Mutating a minibinder against a Streptomyces prophage integrase

The target, a putative prophage phiRv2 integrase from Streptomyces, offers a chemically mixed site. Arginines, histidines and carboxylates share the surface with small polar and nonpolar side chains, so a binder must compensate for the water it strips from polar groups while also fitting their shape.

Target sequence: MANKKGRRRSFGSVRQLPSGRWQVRYRDPETGQLRPAEKTYPTKTDAQAALTHIESDITREQWSDPDAGAVNFEEYATAWLRDRKLADRTRERNESVVRLHILPTFGAGSLADVTTTRVRSWRGRLLAAGIGEPTVVKAYQLLRALMNTAVDDELIRRNPCRVKGADRYDVPERPILTVPEVFAVADSIAPRYRLLVLLAAFTTLRFGELAALRRRDIDLEGLTVTVRRAQAELQSGRLFDKAPKSAAGVRTVSFPAELFDEVTRHLEQFAAPGREGHVFVGPLGGQLRRSNFRDDWVKARKAAGVTSELHFHDLRHTGNTLASTAGASTRELMTRMGHSSSRAALIYQHMTSDRDRAIADRLGAMIREGGGETPRLGDVD

The starting binder has 66 residues and three helices: MELARYGREFIKRLKDPELRIFFRALDLAYQEMDEVVRRNGGDISDEEFDRLFYEKFERILRELER

In silico complex, binder last:
Amino acid sequence: MANKKGRRRSFGSVRQLPSGRWQVRYRDPETGQLRPAEKTYPTKTDAQAALTHIESDITREQWSDPDAGAVNFEEYATAWLRDRKLADRTRERNESVVRLHILPTFGAGSLADVTTTRVRSWRGRLLAAGIGEPTVVKAYQLLRALMNTAVDDELIRRNPCRVKGADRYDVPERPILTVPEVFAVADSIAPRYRLLVLLAAFTTLRFGELAALRRRDIDLEGLTVTVRRAQAELQSGRLFDKAPKSAAGVRTVSFPAELFDEVTRHLEQFAAPGREGHVFVGPLGGQLRRSNFRDDWVKARKAAGVTSELHFHDLRHTGNTLASTAGASTRELMTRMGHSSSRAALIYQHMTSDRDRAIADRLGAMIREGGGETPRLGDVD
Amino acid sequence: MELARYGREFIKRLKDPELRIFFRALDLAYQEMDEVVRRNGGDISDEEFDRLFYEKFERILRELER
């Protein structure tokens, strides 16, 4: 006879049902009562293994009521979004993210179907599909918040959103060039594109605005460029120039006097003839295309020794920092950019030609100081 | 000792809180656009870029001004 004094109390039990299958019963950690597990097993050995697993889950606080998590995810998420006290725009944003990025994966299933493995896979698929990291992080944060509420509601035991680092992103800040670096890029690009780089930085015109410039748009006496059109491309690939969408897009921007020789040399050497001739023309004589420019830009970045992360349109960001250093206000920066928005009436104001000239003159001083020597940092240390 | 090469370094030097918020919103909008540009192989129209960029910029600016 075995020594009964050494027997341990069972955490639960297994028994054979009339069907021949094996039932697992365990103590419910919340009520203390025996309850059946959600399925039966073909063998006693299988049932014992399942009991051990349930015991382990309870000890690790991972057990959840199997029936509680059967709630449909989309129904729960919809109610969750409705019940939160949010500003209307925040609600619309969150509803859009849930609909576009969460529901396609999880909406048809239950709350219990959301596992850490599925969350990791879902995040990976969003990134692979080219969804921006900020949006992927927002989607993850919303899913985690929703699942935290499901934990609080006792519908699931643990939040499955445990993917390390998924709740933030480490995106490098956009590069900003110094004046010498702008000229290093301009020196390294094909000569026909030198002025394109310089104007992008010192007037903050967009690529399409630059590509649409005609000789008539440059006033060499006044040292200005006037934006009247921007290049557009049809689905067919055909280029055309069109007026800006708003009055703010039609504007005159002063350029520094220090660029006068650059402008005149470019007009002589590369611009198409006549008042209506495009200022920027590709090597085959056609209007400049962004897609054909990309290779020249990549080569110039490398040759100039600037970061490979620099996009051509980042020159506007550089240009805004230079103009701010020259004393431009936020409103003057918006005007120079030609930005129009639903908020334009609150931000937009006319910039006088005197203010525009003063900004350009201060940019010119920055060119003179940086163009001949390495910048001095004497007051930094 | 290094010249400002990134938006965070430039922003640190700004004394005007309005300018700091403005340039932080620009910097974050350009960062969000980095994924859009890379997804399109660097070949995105100015019209589409501007639509997305200024939508992101204005949203971020409002969030920072709260």
């Amino acid at each position: 006879m075995a020594n009964k004094k050494g027997r341990r109390r069972s955490f639960g039990s297994v028994r054979q049902l009339p069907s021949g299958r094996w039932q697992v019963r365990y103590r419910d950690p919340e009520t203390g009562q025996l309850r059946p597990a959600e399925k039966t097993y073909p063998t006693k050995t299988d049932a014992q293994a399942a009991l051990t697993h349930i015991e382990s889950d309870i000890t690790r606080e991972q057990w959840s009521d199997p029936d509680a998590g059967a709630v449909n995810f989309e129904e729960y998420a919809t109610a969750w979004l409705r019940d939160r006290k949010l500003a209307d725009r925040t609600r619309e944003r969150n509803e859009s993210v849930v609909r576009l990025h969460i529901l396609p994966t999880f909406g048809a299933g239950s709350l219990a179907d959301v596992t850490t493995t599925r969350v990791r896979s879902w995040r990976g698929r969003l990134l692979a599909a080219g969804i921006g990291e900020p949006t992927v992080v927002k989607a993850y944060q919303l899913l985690r918040a929703l699942m935290n509420t499901a934990v609080d509601d006792e519908l699931i035991r643990r939040n499955p959103c445990r993917v390390k680092g998924a709740d933030r992103y480490d995106v490098p800040e956009r590069p900003i060039l110094t004046v010498p670096e702008v000229f290093a890029v301009a020196d390294s690009i094909a000569p026909r594109y030198r002025l394109l780089v310089l104007l992008a930085a010192f007037t903050t015109l967009r690529f399409g605005e630059l590509a649409a410039l005609r000789r008539r748009d440059i006033d060499l006496e006044g040292l200005t460029v006037t934006v009247r059109r921007a290049q557009a491309e049809l689905q067919s690939g055909r280029l055309f120039d069109k007026a800006p969408k708003s009055a703010a897009g039609v504007r005159t921007v002063s350029f520094p006097a220090e660029l006068f020789d650059e402008v005149t040399r470019h007009l002589e050497q590369f611009a198409a003839p006549g008042r209506e001739g495009h200022v920027f023309v590709g090597p085959l004589g056609g209007q400049l295309r962004r897609s054909n420019f990309r290779d020249d830009w990549v080569k110039a970045r490398k040759a100039a020794g600037v970061t490979s992360e620099l996009h051509f349109h980042d020159l506007r960001h550089t240009g805004n920092t230079l103009a701010s250093t020259a004393g431009a206000s936020t409103r003057e920066l918006m005007t120079r950019m030609g930005h129009s928005s639903s908020r334009a009436a609150l931000i937009y104001q006319h910039m006088t030609s005197d203010r525009d000239r003063a900004i350009a003159d201060r940019l010119g001083a920055m060119i003179r100081e940086g163009g001949g020597e390495t910048p001095r940092l004497g007051d930094v240390d | 000792m290094e010249l400002a090469r990134y938006g965070r370094e430039f922003i640190k030097r700004l004394k005007d809180p309005e300018l700091r918020i403005f340039f932080r919103a620009l910097d974050l909008a350009y960062q969000e656009m980095d994924e859009v540009v890379r997804r399109n192989g660097g070949d995105i129209s100015d019209e589409e870029f501007d639509r997305l960029f200024y939508e992101k910029f204005e949203r971020i600016l409002r969030e920072l001004e709260r």

Every structure and binding outcome here comes from computational prediction, not measurement. Each variant is made from, and compared with, the parent, meaning the best binder so far.

Variant 1. E32V changes a helix 2 residue with no steady contact, and E47D shortens a helix 3 glutamate that forms salt bridges with target Lys242 and Lys245. In the modelled complex, the variant binds far less favorably than the parent. No reliable pose emerges. Aspartate may fall short of the lysines, or valine may destabilize the helix.

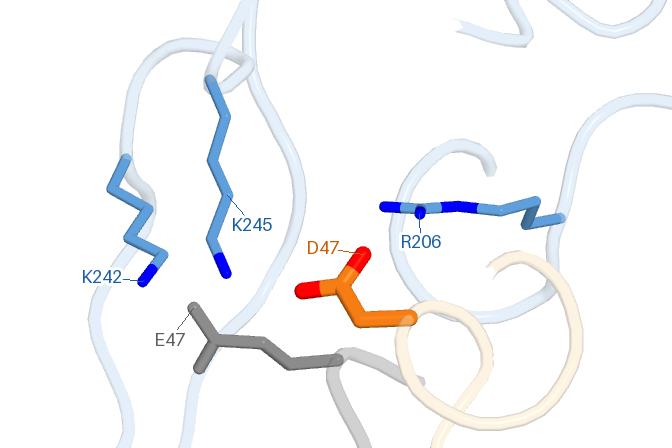
E47D on the parent's pose, with the old side chain gray, the new one orange, and target Arg206, Lys242 and Lys245 blue. In every panel, a dashed line is a polar contact in that particular model; the text goes by what most predictions agree on, which may be fewer bonds.

Variant 2. R5F and G42T alter loops: binder Arg5 shares a backbone hydrogen bond with target Ile176, and binder Gly42 grazes target Arg290 and Arg294. This binder is expected to bind far less avidly than the parent. Its placement is uncertain. Phenylalanine could in principle keep the backbone bond, so lost glycine flexibility is one possible cause.

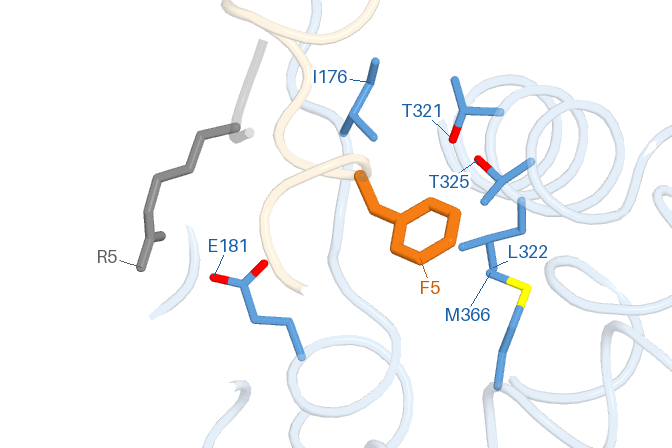
R5F on the parent's pose, near target Ile176, Glu181 and Thr321.

Variant 3. In helix 2, E18L replaces a glutamate that brushes target Thr330, and V37Q a valine resting against target His311 and His313. The variant is predicted to engage the target far less tightly than the parent does. No dependable pose is found, and neither mutation can be singled out.

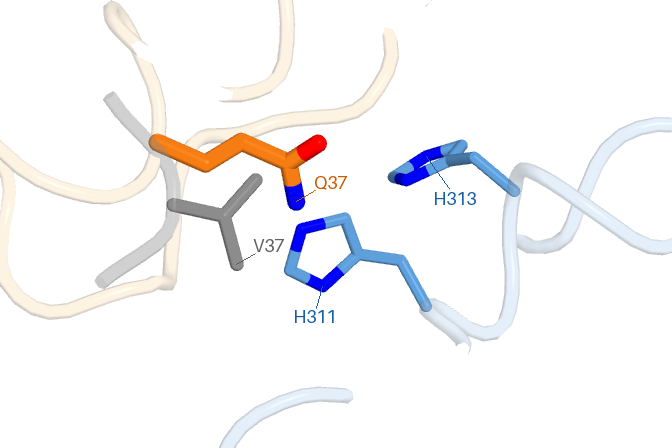
V37Q beside target His311 and His313.

Variant 4. D27Y removes a helix 2 aspartate that hydrogen-bonds to target His317 but lies near the like charge of Glu173. Q31R, one turn along, replaces a glutamine contacting target Val171, Glu173 and Arg174. Computed binding is far weaker than the parent's. The geometry is unresolved, but the larger side chains may crowd this target loop, outweighing any electrostatic relief.

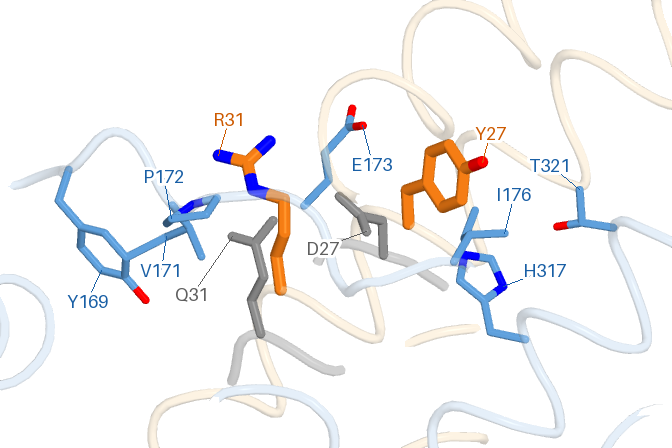
D27Y and Q31R with target Val171, Glu173 and His317.

Variant 5. E32M and R39E change helix 2 residues that lack steady target contacts. The predicted interaction is greatly weakened. There is no trustworthy pose, and the parent's contacts do not explain the loss.

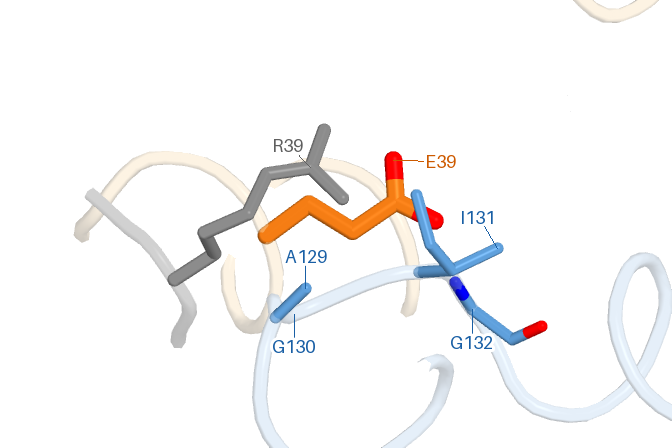
R39E on the parent's pose, near target Ala129 through Gly132.

Variant 6. F10R replaces a helix 1 ring lying against target Thr321, and F49L a helix 3 ring against target His313. In the modelled complex, the variant binds more favorably than the parent, and both mutations carry forward. The pose shifts: binder Arg10 only skims target Thr325 and Pro375, while binder Leu49 meets target Arg290. Binder Leu26, Tyr30 and Asp34 gain packing with target Asn320, Asp314 and Arg174, respectively, although hydrogen bonds to target Ile176 and His317 disappear. The benefit may come from reseating helix 2.

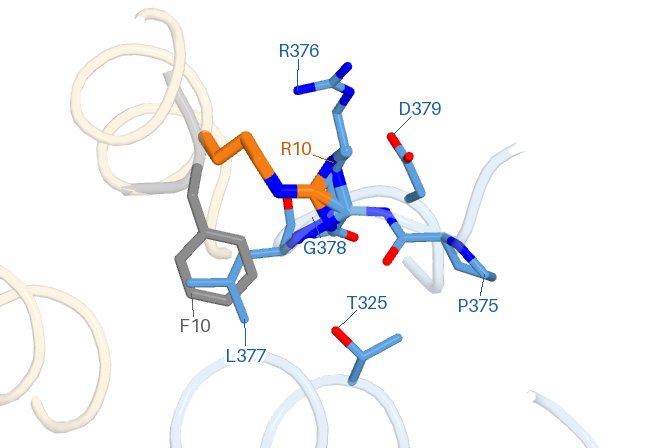
F10R, with the old binder laid onto the new pose, near target Thr325 and Pro375.

Variant 7. L14R changes a loop residue without steady contacts. D34K reverses the charge of a helix 2 aspartate that pairs with target Arg174 and hydrogen-bonds to His311. This binder is expected to bind far less avidly than the parent. It cannot be placed reliably. Repulsion between the lysine and target Arg174 is plausible, though L14R may contribute.

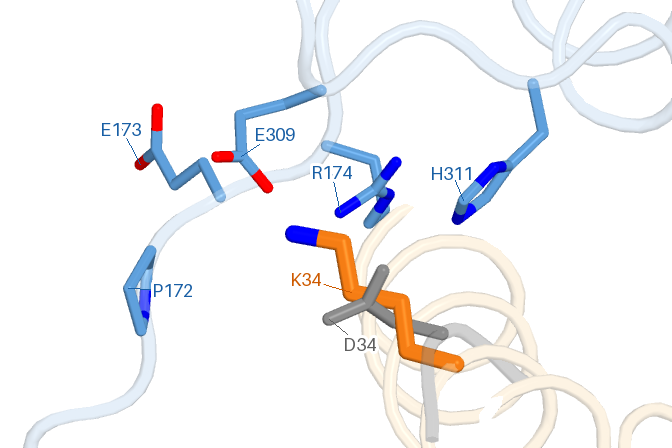
D34K on the parent's pose, with target Arg174, Glu309 and His311.

Variant 8. L14M alters the same loop position, and E18N replaces a glutamate that now forms salt bridges with target Arg89 and Arg343 and a hydrogen bond with Thr330. The variant is predicted to engage the target less tightly than the parent does. In a shifted pose, binder Met14 finds no steady partner and Asn18 merely brushes target Thr330. The shorter, neutral amide probably suffers from losing the salt bridges.

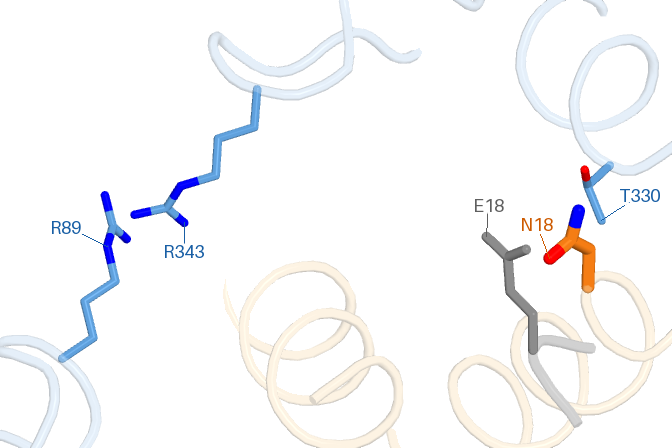
E18N with target Arg89, Thr330 and Arg343.

Variant 9. R10Y replaces the arginine skimming target Thr325 and Pro375, and D34K replaces the partner of target Arg174 and His311. Computed binding is far weaker than the parent's. No credible pose results. Both variants containing D34K fare alike, casting suspicion on the charge reversal without isolating it.

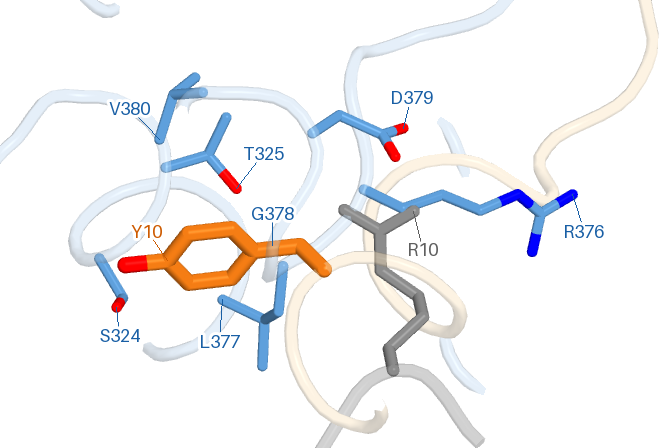
R10Y on the parent's pose, near target Ser324 and Thr325.

Variant 10. R10Y, at that lightly engaged helix 1 position, comes with F53Q, which removes a helix 3 ring from target His313. The predicted interaction is strengthened, and this variant becomes the parent. Binder Tyr10 lies against target Thr321 and Ser324, hydrogen-bonding to Ser324 and the Thr325 backbone, while binder Gln53 only grazes target Arg316, Met337 and His339. The pose shifts, restoring the backbone bond between binder Arg5 and target Ile176 but shedding some helix 2 packing. A ring tipped with a hydroxyl plausibly suits this serine and threonine patch, although F53Q may share the credit.

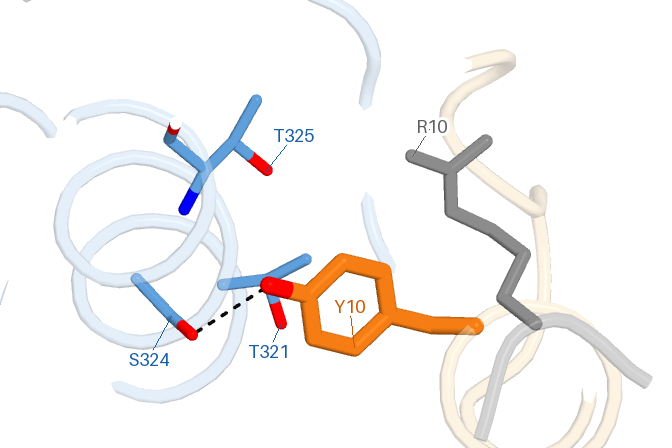
R10Y, with the old binder laid onto the new pose, beside target Thr321, Ser324 and Thr325.

Variant 11. K15H changes a loop residue with no steady partner, and D50N neutralizes a helix 3 aspartate paired with target Arg206 and Arg316. In the modelled complex, the variant binds about as favorably as the parent, which is retained. Binder Asn50 still rests against target Arg206 and hydrogen-bonds to Arg316, suggesting that a similarly sized amide can stand in for the charge.

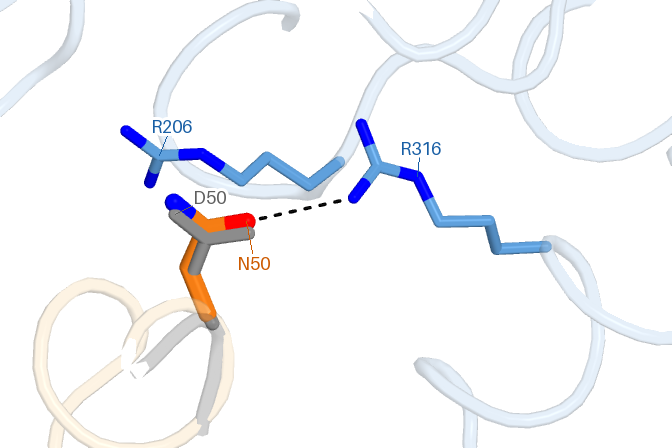
D50N with target Arg206 and Arg316.

Variant 12. N40Y enlarges a helix 2 residue in marginal contact with target Thr90, Arg93 and Lys138. I44N changes a loop residue whose backbone hydrogen-bonds to target Arg290. This binder is expected to bind less avidly than the parent. The pose moves, leaving binder Tyr40 without a steady contact and Asn44 just brushing target Arg290. Losing the backbone bond may contribute.

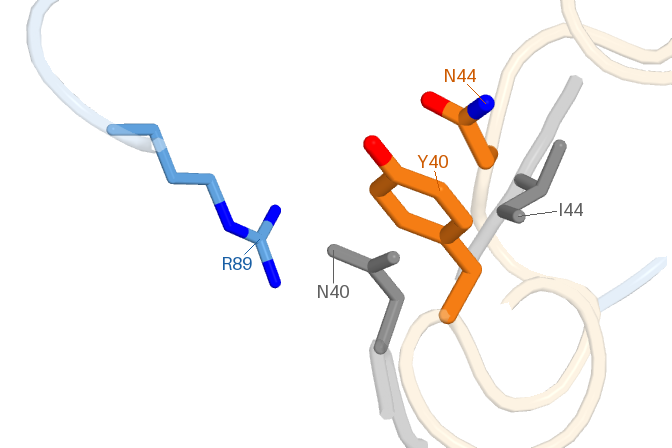
N40Y and I44N, with the old binder laid onto the new pose, near target Arg89.

Variant 13. E2D shortens a loop residue lacking steady contacts, and G41Y replaces a loop glycine that grazes target Arg93. The variant is predicted to engage the target less tightly than the parent does. Binder Asp2 stays unengaged, and Tyr41 settles against target Thr90 and Arg93. However, the pose shifts: binder Arg5 loses its bond to target Ile176, and binder Tyr6 leaves target Glu173 and Arg174. These losses may outweigh the new contacts.

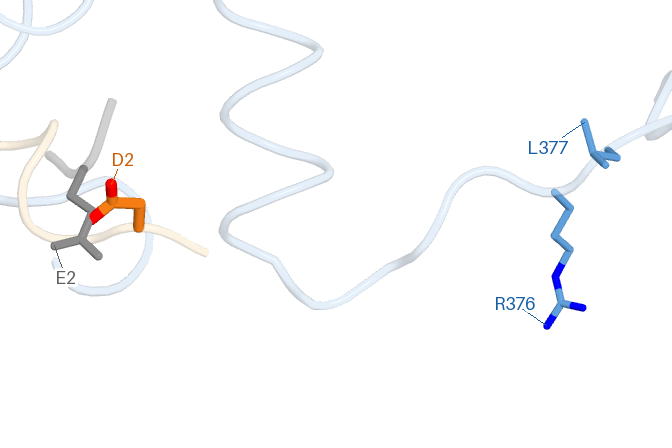
E2D near target Arg376 and Leu377.

Variant 14. In helix 2, F23E replaces a ring nestled among target Asn320, Thr321, Ser324 and Leu333, and Q31N shortens a glutamine touching target Glu173. Computed binding is far weaker than the parent's. No reliable pose remains. Burying a carboxylate in place of the ring is probably costly, though Q31N may also matter.

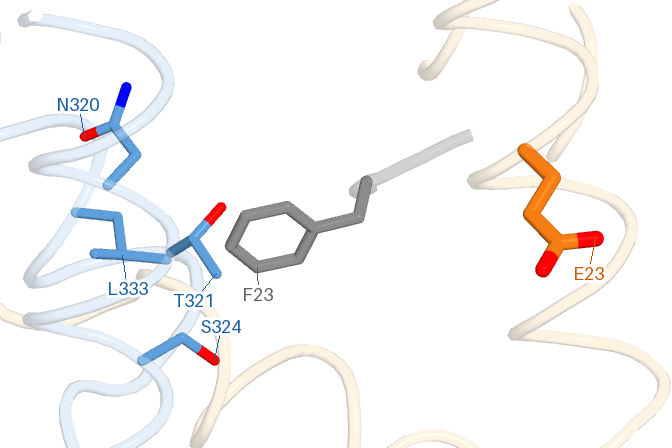
F23E on the parent's pose, among target Asn320, Thr321, Ser324 and Leu333.

Variant 15. Y30Q removes a helix 2 ring lying against target Arg174, His313 and His317, and D34H replaces the aspartate bonded to target Arg174 and His311. The predicted interaction is greatly weakened. In a shifted pose, binder Gln30 hydrogen-bonds to target Asp314, and binder His34 to target Arg174 and His311. These bonds apparently cannot make up for the combined loss of aromatic packing and a salt bridge.

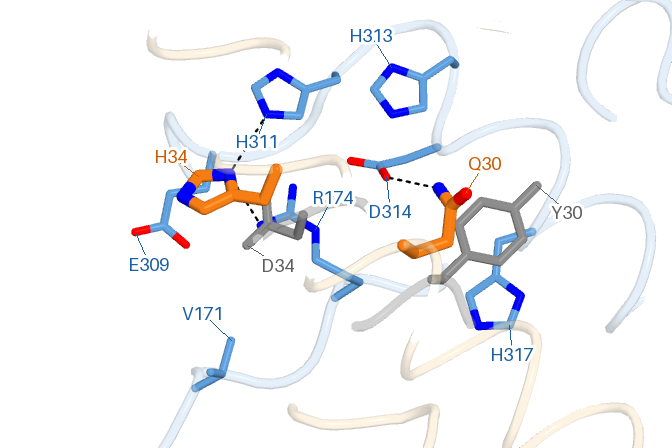
Y30Q and D34H with target Arg174, His311, His313, Asp314 and His317.

The best design is variant 10, which carries F10Y, F49L and F53Q relative to the start and is predicted to bind far better than it, with a confidently modelled interface.

Final sequence: MELARYGREYIKRLKDPELRIFFRALDLAYQEMDEVVRRNGGDISDEELDRLQYEKFERILRELER

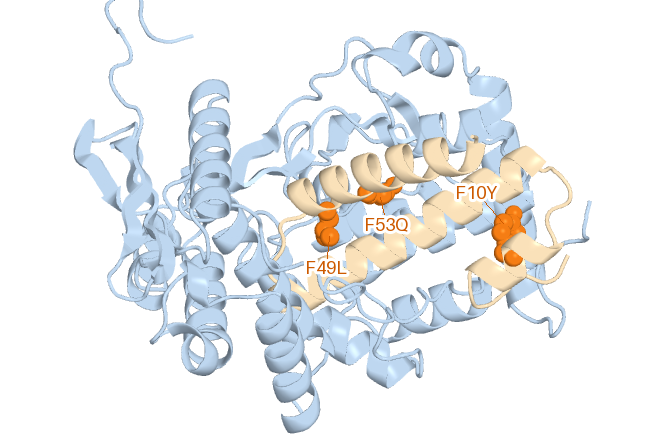
The final complex, with the target pale blue, the binder pale orange, and side chains that differ from the start as orange spheres.

The predictions favor a binder whose helix 2 supplies aromatic packing: Phe22 against target Thr330, Leu333 and Met334, Phe23 against target Asn320, Thr321 and Ser324, and Tyr30 against target Arg174, His313 and His317. They also favor binder Tyr10 at the target's serine and threonine patch, accompanied by the smaller binder residues Leu49 and Gln53.

The preferred models meet the target's basic groups with carboxylates: binder Asp34, Asp46 and Glu47 pair with target Arg174, Arg206 and Lys242, respectively. Glutamate appears preferable at binder position 18, whereas position 50 tolerates a neutral amide. The predictions argue against charge at binder position 23, removing the ring at 30 or the acid at 34, enlarging 27 and 31 together, and adding bulk at the loop glycines 41 and 42. Because every variant carries a pair of mutations, these preferences for single positions remain inferences.